# Mutating a nanobody against a RelE family toxin

The surface this nanobody covers is built from two helices and a beta strand on a RelE family toxin from Chitinophagaceae. It mixes aromatic and aliphatic side chains with several glutamates.

Target sequence: MSYQVVFQSEAVIDTQTAFEWYEQQRSGLGYELIEEIEEALERLSRHPQHYSAPNQKYRKLRIKRFPYLIIFEIEDLKVIVIAVRRISQEPIH

Starting nanobody: EVQLVESGGGLVQAGESLRLSCAASGSTSNIFMTGWYRQPPGKQREGVAAIIGRPILYYAESVKGRFAISKANAKNTVYLQMNSLRPEDTAVYYCKVQIGTRDYWGQGTQVTVSS

This is the structural model for those sequences.
């Protein structure tokens, strides 16, 4: 059984912004980002409840190779992606 | 070069359905995003639904539950199924394809929903 994954408008804009930034750095790199996002969403669609909610509101999943988090919530049989956000570069103690 | 041809628009009554098609031809490898946008009379163009990749789906809040976007990969065609149409859905509907950082737009198809 798998969950349907749906993006909110902010998450679409986040994804498009990230994609375009990597395409400007190197042609094709944005497509690699999308592949990693799709692989993460595929895992998420099968077992979304395995990912912890650090602040008990939204859950987070780290994308491989790229410094991005998928921020989402679960509603019935849907995974609703709220945002795709870059991980802070500042060190955490 | 990508050419987009929208079809399926028309005049319908509130509550009825329409299915829009967007057929893409030309250099259609490496599509990042295909989306449907609409421009209501006297308003700016707004996003309606989109597919990213294989697929990531997006719907505007005003159309969730009523509209469905889908893709027929073998035909390079993206569809927008529009159910339970309302007068507020009246607009010119445009298909857009993004490859890399470049956008390609169709000519638009008119959808008119009368009450």
């Amino acid at each position: 059984m798998s969950y349907q994954v749906v993006f909110q408008s902010e998450a679409v804009i986040d994804t498009q912004t990230a994609f375009e930034w990597y395409e400007q750095q190197r042609s094709g790199l944005g497509y690699e980002l999308i592949e990693e996002i799709e692989e993460a969403l595929e895992r998420l669609s099968r077992h979304p409840q395995h990912y912890s909610a650090p602040n008990q509101k939204y859950r987070k999943l780290r994308i491989k190779r790229f410094p991005y988090l998928i921020i989402f919530e679960i509603e019935d049989l849907k995974v609703i992606v709220i945002a795709v956000r870059r991980i802070s570069q500042e060190p955490i103690h | 070069e990508v050419q987009l041809v929208e079809s399926g628009g028309g005049l319908v009554q509130a509550g009825e359905s329409l299915r829009l098609s967007c057929a893409a031809s030309g250099s259609t490898s490496n599509i990042f995003m295909t989306g449907w946008y609409r421009q209501p009379p006297g308003k700016q163009r707004e996003g309606v639904a989109a597919i990213i990749g294989r697929p990531i789906l997006y719907y505007a809040e005003s159309v969730k539950g009523r509209f469905a976007i889908s893709k027929a990969n073998a035909k390079n065609t993206v569809y927008l199924q529009m159910n339970s149409l309302r007068p507020e859905d009246t607009a010119v509907y445009y298909c857009k394809v993004q490859i890399g950082t470049r956008d390609y737009w169709g000519q638009g198809t008119q959808v008119t929903v009368s009450s």

Every structure and binding change here is computed by a model, and none is measured. Numbering runs sequentially along each chain, with no antibody scheme. Each round mutates the current lead, the best nanobody so far.

## Round 1: Tyr58→Lys

Applied to the starting nanobody, Tyr58→Lys is predicted to be very detrimental to binding. In CDR2, Tyr58 rests against the target's Gln8, Ser9 and Val12, but with lysine the model cannot place the nanobody reliably. A flexible, charged chain is probably a poor substitute for that broad ring.

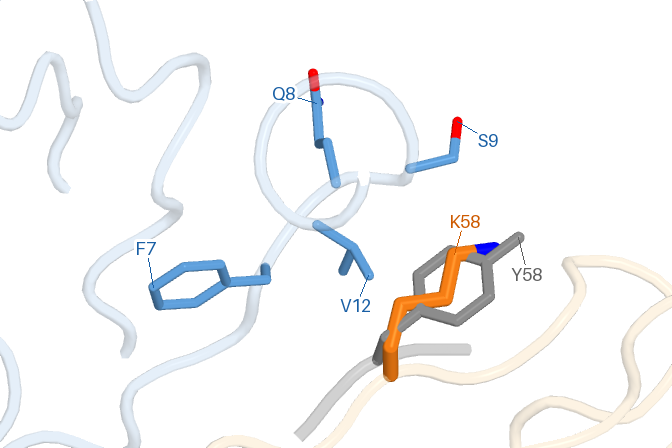
Tyr58→Lys beside target Phe7, Gln8, Ser9 and Val12, with the old side chain gray, the new one orange and target residues blue. In every panel, a dashed line is a polar contact in that particular model; the discussion ignores those that don't recur across predictions.

## Round 2: Asn30→Asp and Tyr59→Ile

Between the current lead and the Asn30→Asp, Tyr59→Ile variant, neither is the better predicted binder. In CDR1, Asp30 keeps the backbone hydrogen bond to target Tyr31 but stops packing against it. In CDR2, Tyr59 only grazes target Phe7, and isoleucine makes no lasting contact. The lost contacts seem minor, and the lead stays.

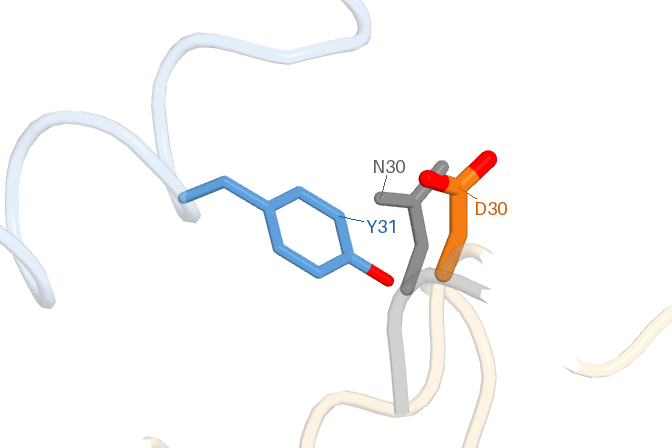
Asn30→Asp next to target Tyr31.

## Round 3: Arg54→Asn, Leu57→Tyr and Thr101→Tyr

With Arg54→Asn, Leu57→Tyr and Thr101→Tyr, we'd expect weaker binding than the lead's. In CDR2, neutral Asn54 keeps a backbone hydrogen bond to target Glu38 but loses the salt bridge, and Tyr57 loses the backbone pairing with target Phe7. In CDR3, residue 101 trades target Glu20 for Glu23 and Gln24. The nanobody's Ile52 gains packing on target Val12, apparently too little to compensate.

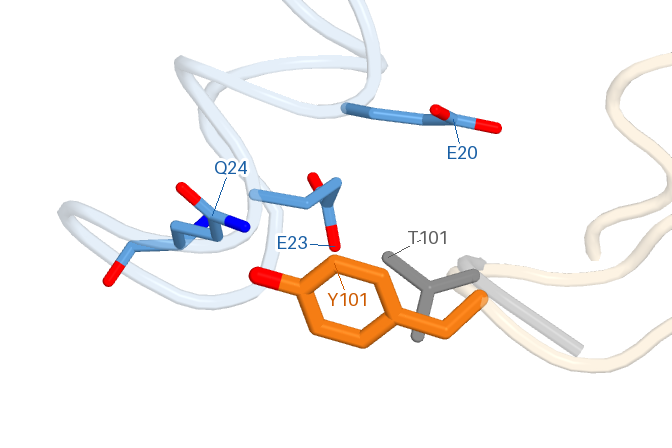
Thr101→Tyr with target Glu20, Glu23 and Gln24.

## Round 4: Arg54→Leu, Tyr59→Trp and Gly100→Lys

Together, Arg54→Leu, Tyr59→Trp and Gly100→Lys are predicted to harm binding severely. No dependable complex emerges, so there are no new contacts to inspect. Leucine cannot reproduce Arg54's salt bridge to target Glu38, but the larger ring at 59 could also matter, as could replacing CDR3's Gly100, whose backbone bonds to target Tyr31.

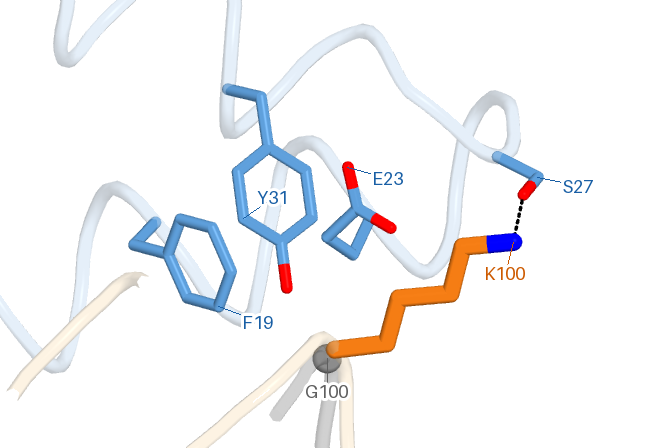
Gly100→Lys near target Phe19, Glu23, Ser27 and Tyr31.

## Round 5: Tyr58→Phe, Gly100→Leu and Thr101→Phe

Of the lead and the variant with Tyr58→Phe, Gly100→Leu and Thr101→Phe, the better predicted binder is the lead, by far. The variant's placement is uncertain. It removes Tyr58's hydroxyl and puts two greasy side chains near the target's acidic Glu20 and Glu23, and those effects cannot be separated.

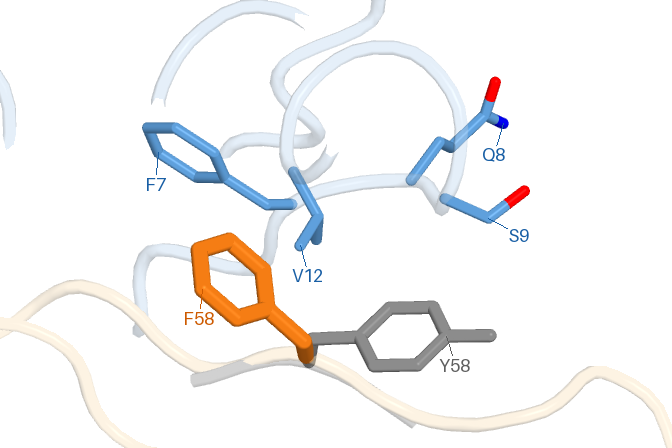
Tyr58→Phe beside target Phe7, Gln8, Ser9 and Val12.

## Round 6: Thr101→Ser

For Thr101→Ser, we'd expect binding to be weaker than the lead's. Threonine sits against target Glu20, while serine hardly reaches it. Both carry a hydroxyl, so threonine's extra methyl group probably supplies the fit.

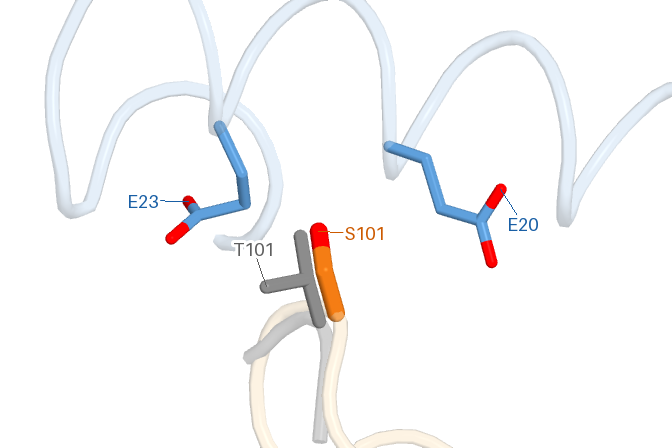
Thr101→Ser with target Glu20 and Glu23.

## Round 7: Leu57→Asp

On its own, Leu57→Asp is predicted to be detrimental to binding. The backbone-to-backbone hydrogen bond with target Phe7 disappears, leaving a glancing contact. Side chains can influence backbone bonds, and aspartate's low preference for strand conformations may undermine this one.

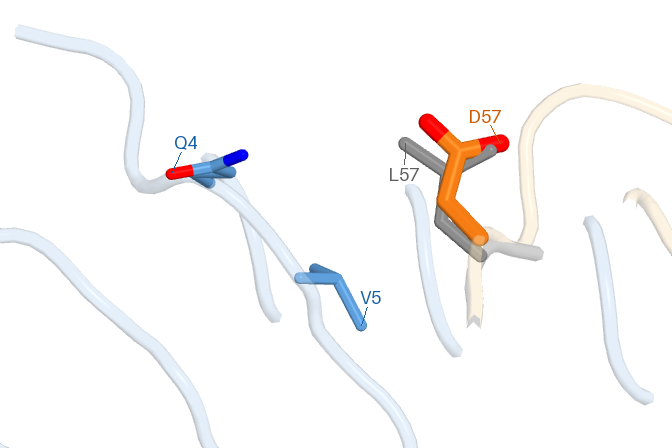
Leu57→Asp near target Gln4 and Val5.

## Round 8: Gly53→Gln, Tyr58→Gln and Gly100→Tyr

Comparing the Gly53→Gln, Tyr58→Gln, Gly100→Tyr variant with the lead, the model strongly prefers the lead. It finds no convincing way to dock the variant. Losing Tyr58's ring is a plausible cause, given round 1, though the added bulk at 100 and at CDR2's Gly53, which skims target Glu38, may contribute.

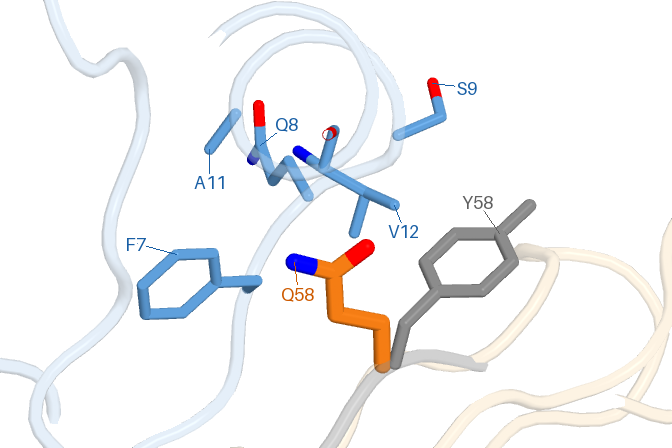
Tyr58→Gln, with the variant laid onto the earlier design's pose, beside target Phe7, Gln8, Ser9, Ala11 and Val12.

## Round 9: Arg54→Thr and Leu57→Ile

With Arg54→Thr and Leu57→Ile, expected binding falls below the lead's. Thr54 retains the backbone hydrogen bond to target Glu38 but has no charge for a salt bridge. Ile57, despite resembling leucine, loses the pairing with target Phe7. Either loss could explain the drop.

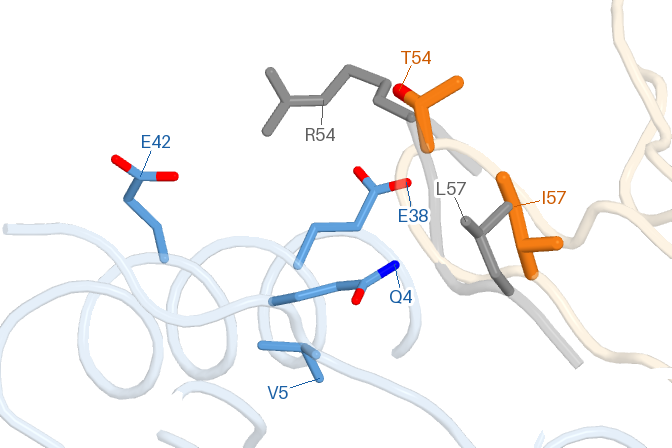
Leu57→Ile and Arg54→Thr with target Gln4, Val5, Glu38 and Glu42.

## Round 10: Gly100→Arg

Applied to the lead, Gly100→Arg is predicted to benefit binding. The backbone hydrogen bond to target Tyr31 survives, while the new side chain forms a salt bridge with target Glu23 and both hydrogen-bonds to and packs against target Ser27. Arginine's reach and positive charge seem well matched to this acidic patch. The variant becomes the current lead.

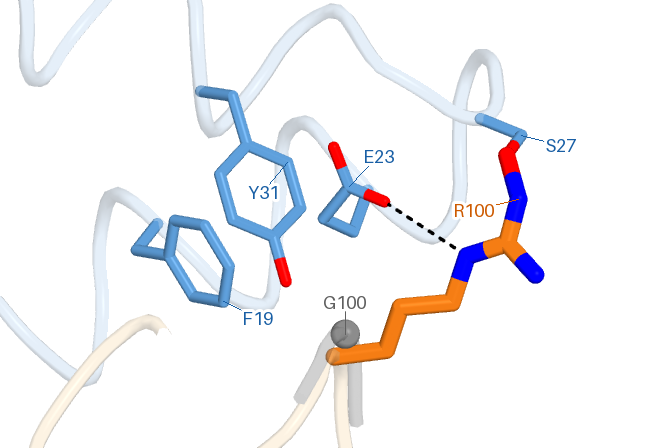
Gly100→Arg with target Phe19, Glu23, Ser27 and Tyr31.

## Round 11: Ile52→Phe, Gly53→Arg and Arg54→Ser

Of the lead and the Ile52→Phe, Gly53→Arg, Arg54→Ser variant, the lead is much the better predicted binder. Phe52 contacts target Val12 and Gln16 where isoleucine made only light contacts. Arg53 meets target Ile34 and takes over the Glu38 salt bridge, while Ser54 nearly lets go of Glu38. However, the nanobody shifts, and its Ile56 comes off target Leu41. The new contacts may come at the expense of overall fit.

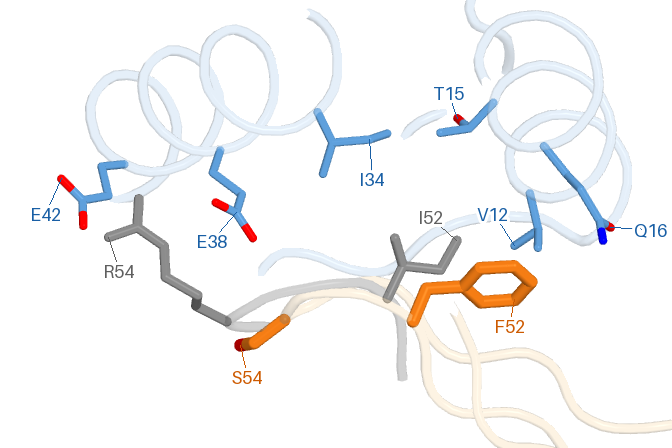
Ile52→Phe and Arg54→Ser with target Val12, Thr15, Gln16, Ile34, Glu38 and Glu42.

## Round 12: Gly53→Tyr, Pro55→Arg and Ile99→Val

For Gly53→Tyr, Pro55→Arg and Ile99→Val together, we'd expect stronger binding than the lead's. Tyr53 lies against target Ile34 and Glu35 and hydrogen-bonds to the latter. Arg55 adds a backbone hydrogen bond to target Glu38, where proline had no stable contact. Val99, like isoleucine, only brushes target Tyr31.

The nanobody's Arg54 also gains a salt bridge to target Glu35, and its Ile52 packs on target Val12. A larger, more positive CDR2 plausibly suits this acidic helix, though no mutation can be credited alone. All three carry forward.

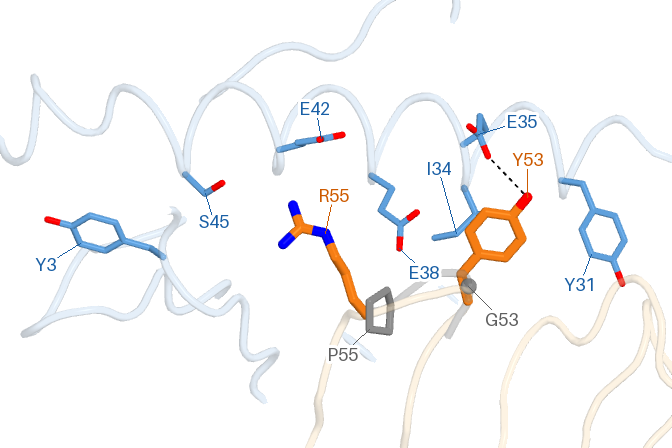
Gly53→Tyr and Pro55→Arg with target Tyr3, Tyr31, Ile34, Glu35, Glu38, Glu42 and Ser45.

## Round 13: Asn30→Phe and Arg100→His

Combined, Asn30→Phe and Arg100→His are predicted to be highly detrimental. Phe30 leaves target Tyr31 for Phe19 and Ile34. The shorter, mostly neutral His100 gives up target Glu23, Ser27 and Tyr31, bonding to Gln16 and Glu20 instead. The nanobody moves, carrying its Phe32 from target Gln16 and Phe19 to Phe7 and Thr15. Losing both holds on target Tyr31 may permit that slide.

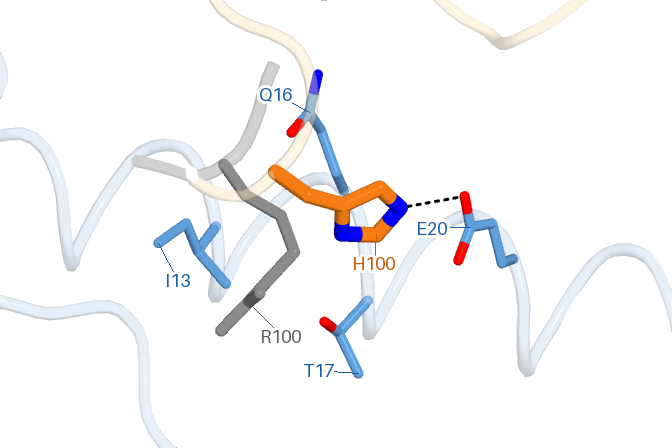
Arg100→His, with the old binder laid onto the new pose, beside target Ile13, Gln16, Thr17 and Glu20.

## Round 14: Ile56→Phe and Tyr58→Ile

Between the lead and the Ile56→Phe, Tyr58→Ile variant, the predictions heavily favor the lead. Phe56 keeps isoleucine's target partners, Val5, Phe7 and Leu41, but Ile58 retains only target Val12, losing Gln8 and Ser9. The nanobody's Arg55 and Leu57 lose their backbone bonds to target Glu38 and Phe7, respectively. The missing tyrosine is again a suspect, although crowding by Phe56 could also loosen CDR2.

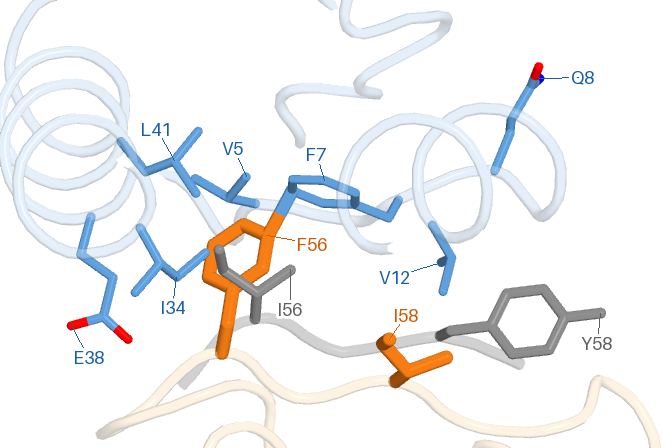
Ile56→Phe and Tyr58→Ile with target Val5, Phe7, Gln8, Val12, Ile34, Glu38 and Leu41.

## Round 15: Phe32→Tyr and Ile56→Met

With Phe32→Tyr and Ile56→Met, we'd expect binding to be stronger than the lead's. In CDR1, Tyr32 keeps packing on target Gln16, Phe19 and Ile34, loses Tyr31, and adds a hydrogen bond to Gln16's backbone. Met56 keeps target Val5 and Phe7 while exchanging Leu41 for Ile34 and Glu38. Its flexible chain may fit better between strand and helix. Although Arg100 loses its hydrogen bond to target Ser27 and Arg54 its packing on target Glu38, this is the new lead.

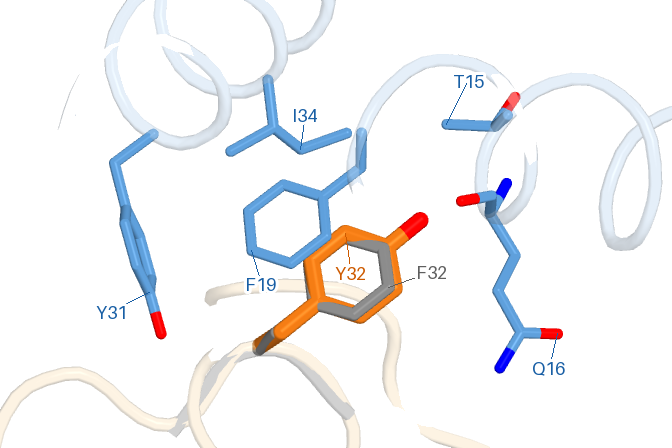
Phe32→Tyr with target Thr15, Gln16, Phe19, Tyr31 and Ile34.

## Round 16: Leu57→Phe

Applied to this lead, Leu57→Phe is predicted to be neutral. Both residues rest on target Gln4 and pair with the backbone of target Val5 and Phe7, and Arg55 picks up packing on target Glu38. Preserving the pairing seems to be what counts, though the contacts don't explain why tyrosine and isoleucine lost it in earlier variants. Leucine stays.

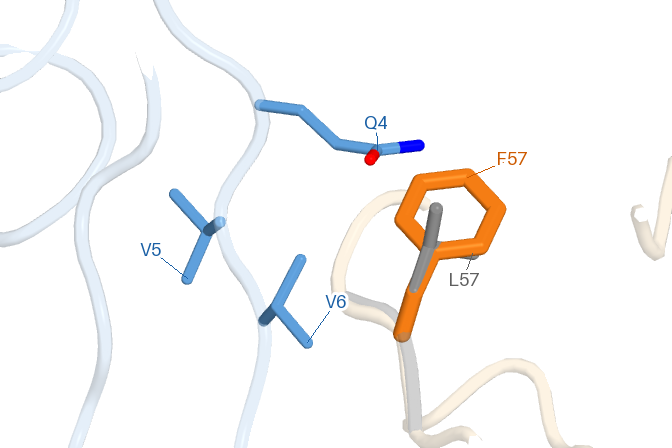
Leu57→Phe with target Gln4, Val5 and Val6.

## Round 17: Ile52→Val and Tyr53→Phe

Of the lead and the Ile52→Val, Tyr53→Phe variant, the lead is by far the better predicted binder. The shorter Val52 no longer packs on target Phe7. Phe53, lacking a hydroxyl, loses the hydrogen bond to target Glu35 and keeps only target Ile34. The nanobody's Tyr32 also loses target Gln16 and Ile34, suggesting that these two small trims together unsettle CDR1 as well.

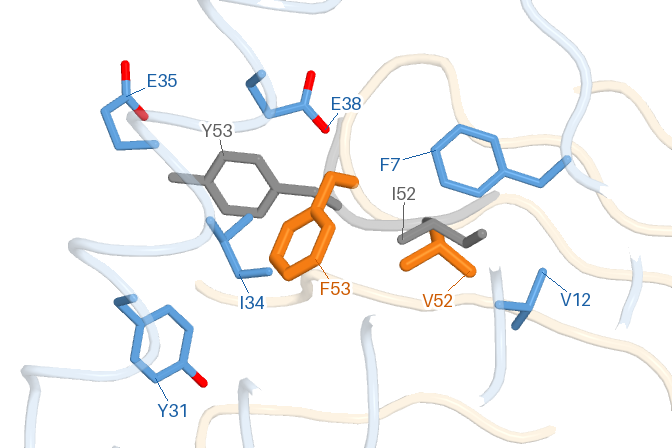
Tyr53→Phe and Ile52→Val with target Phe7, Val12, Tyr31, Ile34, Glu35 and Glu38.

## Round 18: Tyr32→Phe

For Tyr32→Phe, we'd expect binding on par with the lead's. The hydrogen bond to target Gln16 goes, but the ring still meets target Gln16, Phe19 and Ile34 and adds Thr15, while the nanobody's Met33 reaches target Val12. The hydroxyl appears dispensable, which points to Met56 as the main source of round 15's gain. The lead keeps Tyr32.

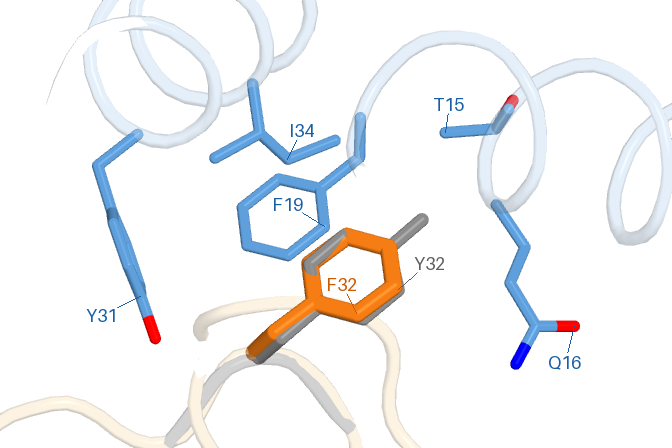
Tyr32→Phe with target Thr15, Gln16, Phe19, Tyr31 and Ile34.

## Round 19: Met56→Gln

Applied to the lead, Met56→Gln is predicted to weaken binding. Glutamine keeps target Phe7 and touches Leu41, but loses Val5, Ile34 and Glu38. Next door, the nanobody's Leu57 loses its packing on target Gln4 and its backbone bond to target Val5. A polar amide probably suits this largely hydrophobic site less well than methionine's similarly sized chain.

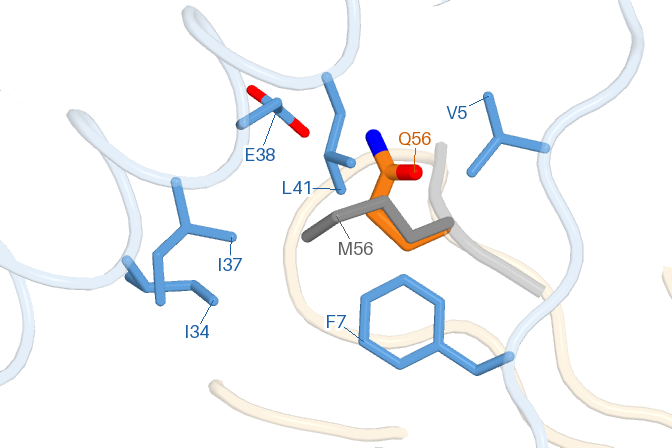
Met56→Gln with target Val5, Phe7, Ile34, Ile37, Glu38 and Leu41.

## The final nanobody

The best design is the lead from round 15, carrying Phe32→Tyr, Gly53→Tyr, Pro55→Arg, Ile56→Met, Ile99→Val and Gly100→Arg. It is predicted to bind far better than the start, with a confidently modelled interface.

Final sequence: EVQLVESGGGLVQAGESLRLSCAASGSTSNIYMTGWYRQPPGKQREGVAAIIYRRMLYYAESVKGRFAISKANAKNTVYLQMNSLRPEDTAVYYCKVQVRTRDYWGQGTQVTVSS

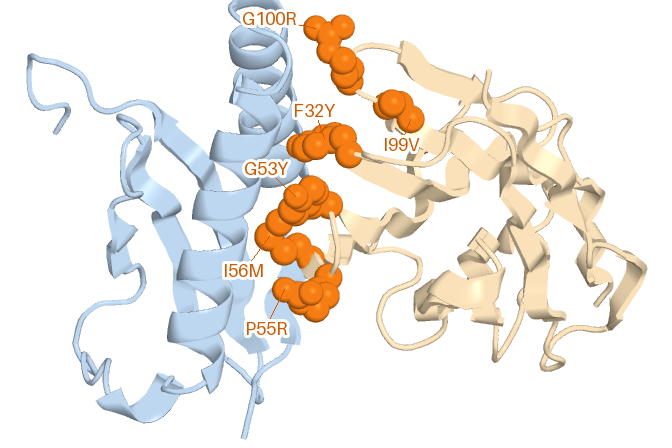
The whole final complex, with the target pale blue, the binder pale orange and side chains that differ from the start shown as orange spheres.

## What this target wants from a binder

The predictions favor a CDR2 that fits closely between the target's strand and acidic helix. That means Met56 against target Val5, Phe7 and Ile34, leucine or phenylalanine at 57 preserving the backbone pairing, and Tyr58 over target Gln8, Ser9 and Val12. Ile52 and Tyr53 look worth keeping as a pair. In CDR1, either phenylalanine or tyrosine at 32 covers target Phe19 and Ile34, while Asn30 holds target Tyr31.

Around that core, the favored design answers the target's glutamates with arginines: Arg54 to Glu35, Arg55 to Glu38 and Glu42, and Arg100 to Glu23. In CDR3, Gln98 hydrogen-bonds to target Gln16 and Glu20, and Thr101 packs on the latter.

The model argues against glutamine at 56, aspartate at 57 and serine at 101. Every variant replacing Tyr58 or Arg54 also scores lower, though mostly alongside other mutations. Extra contacts are unlikely to help if they shift the nanobody or break its pairing with the target's strand.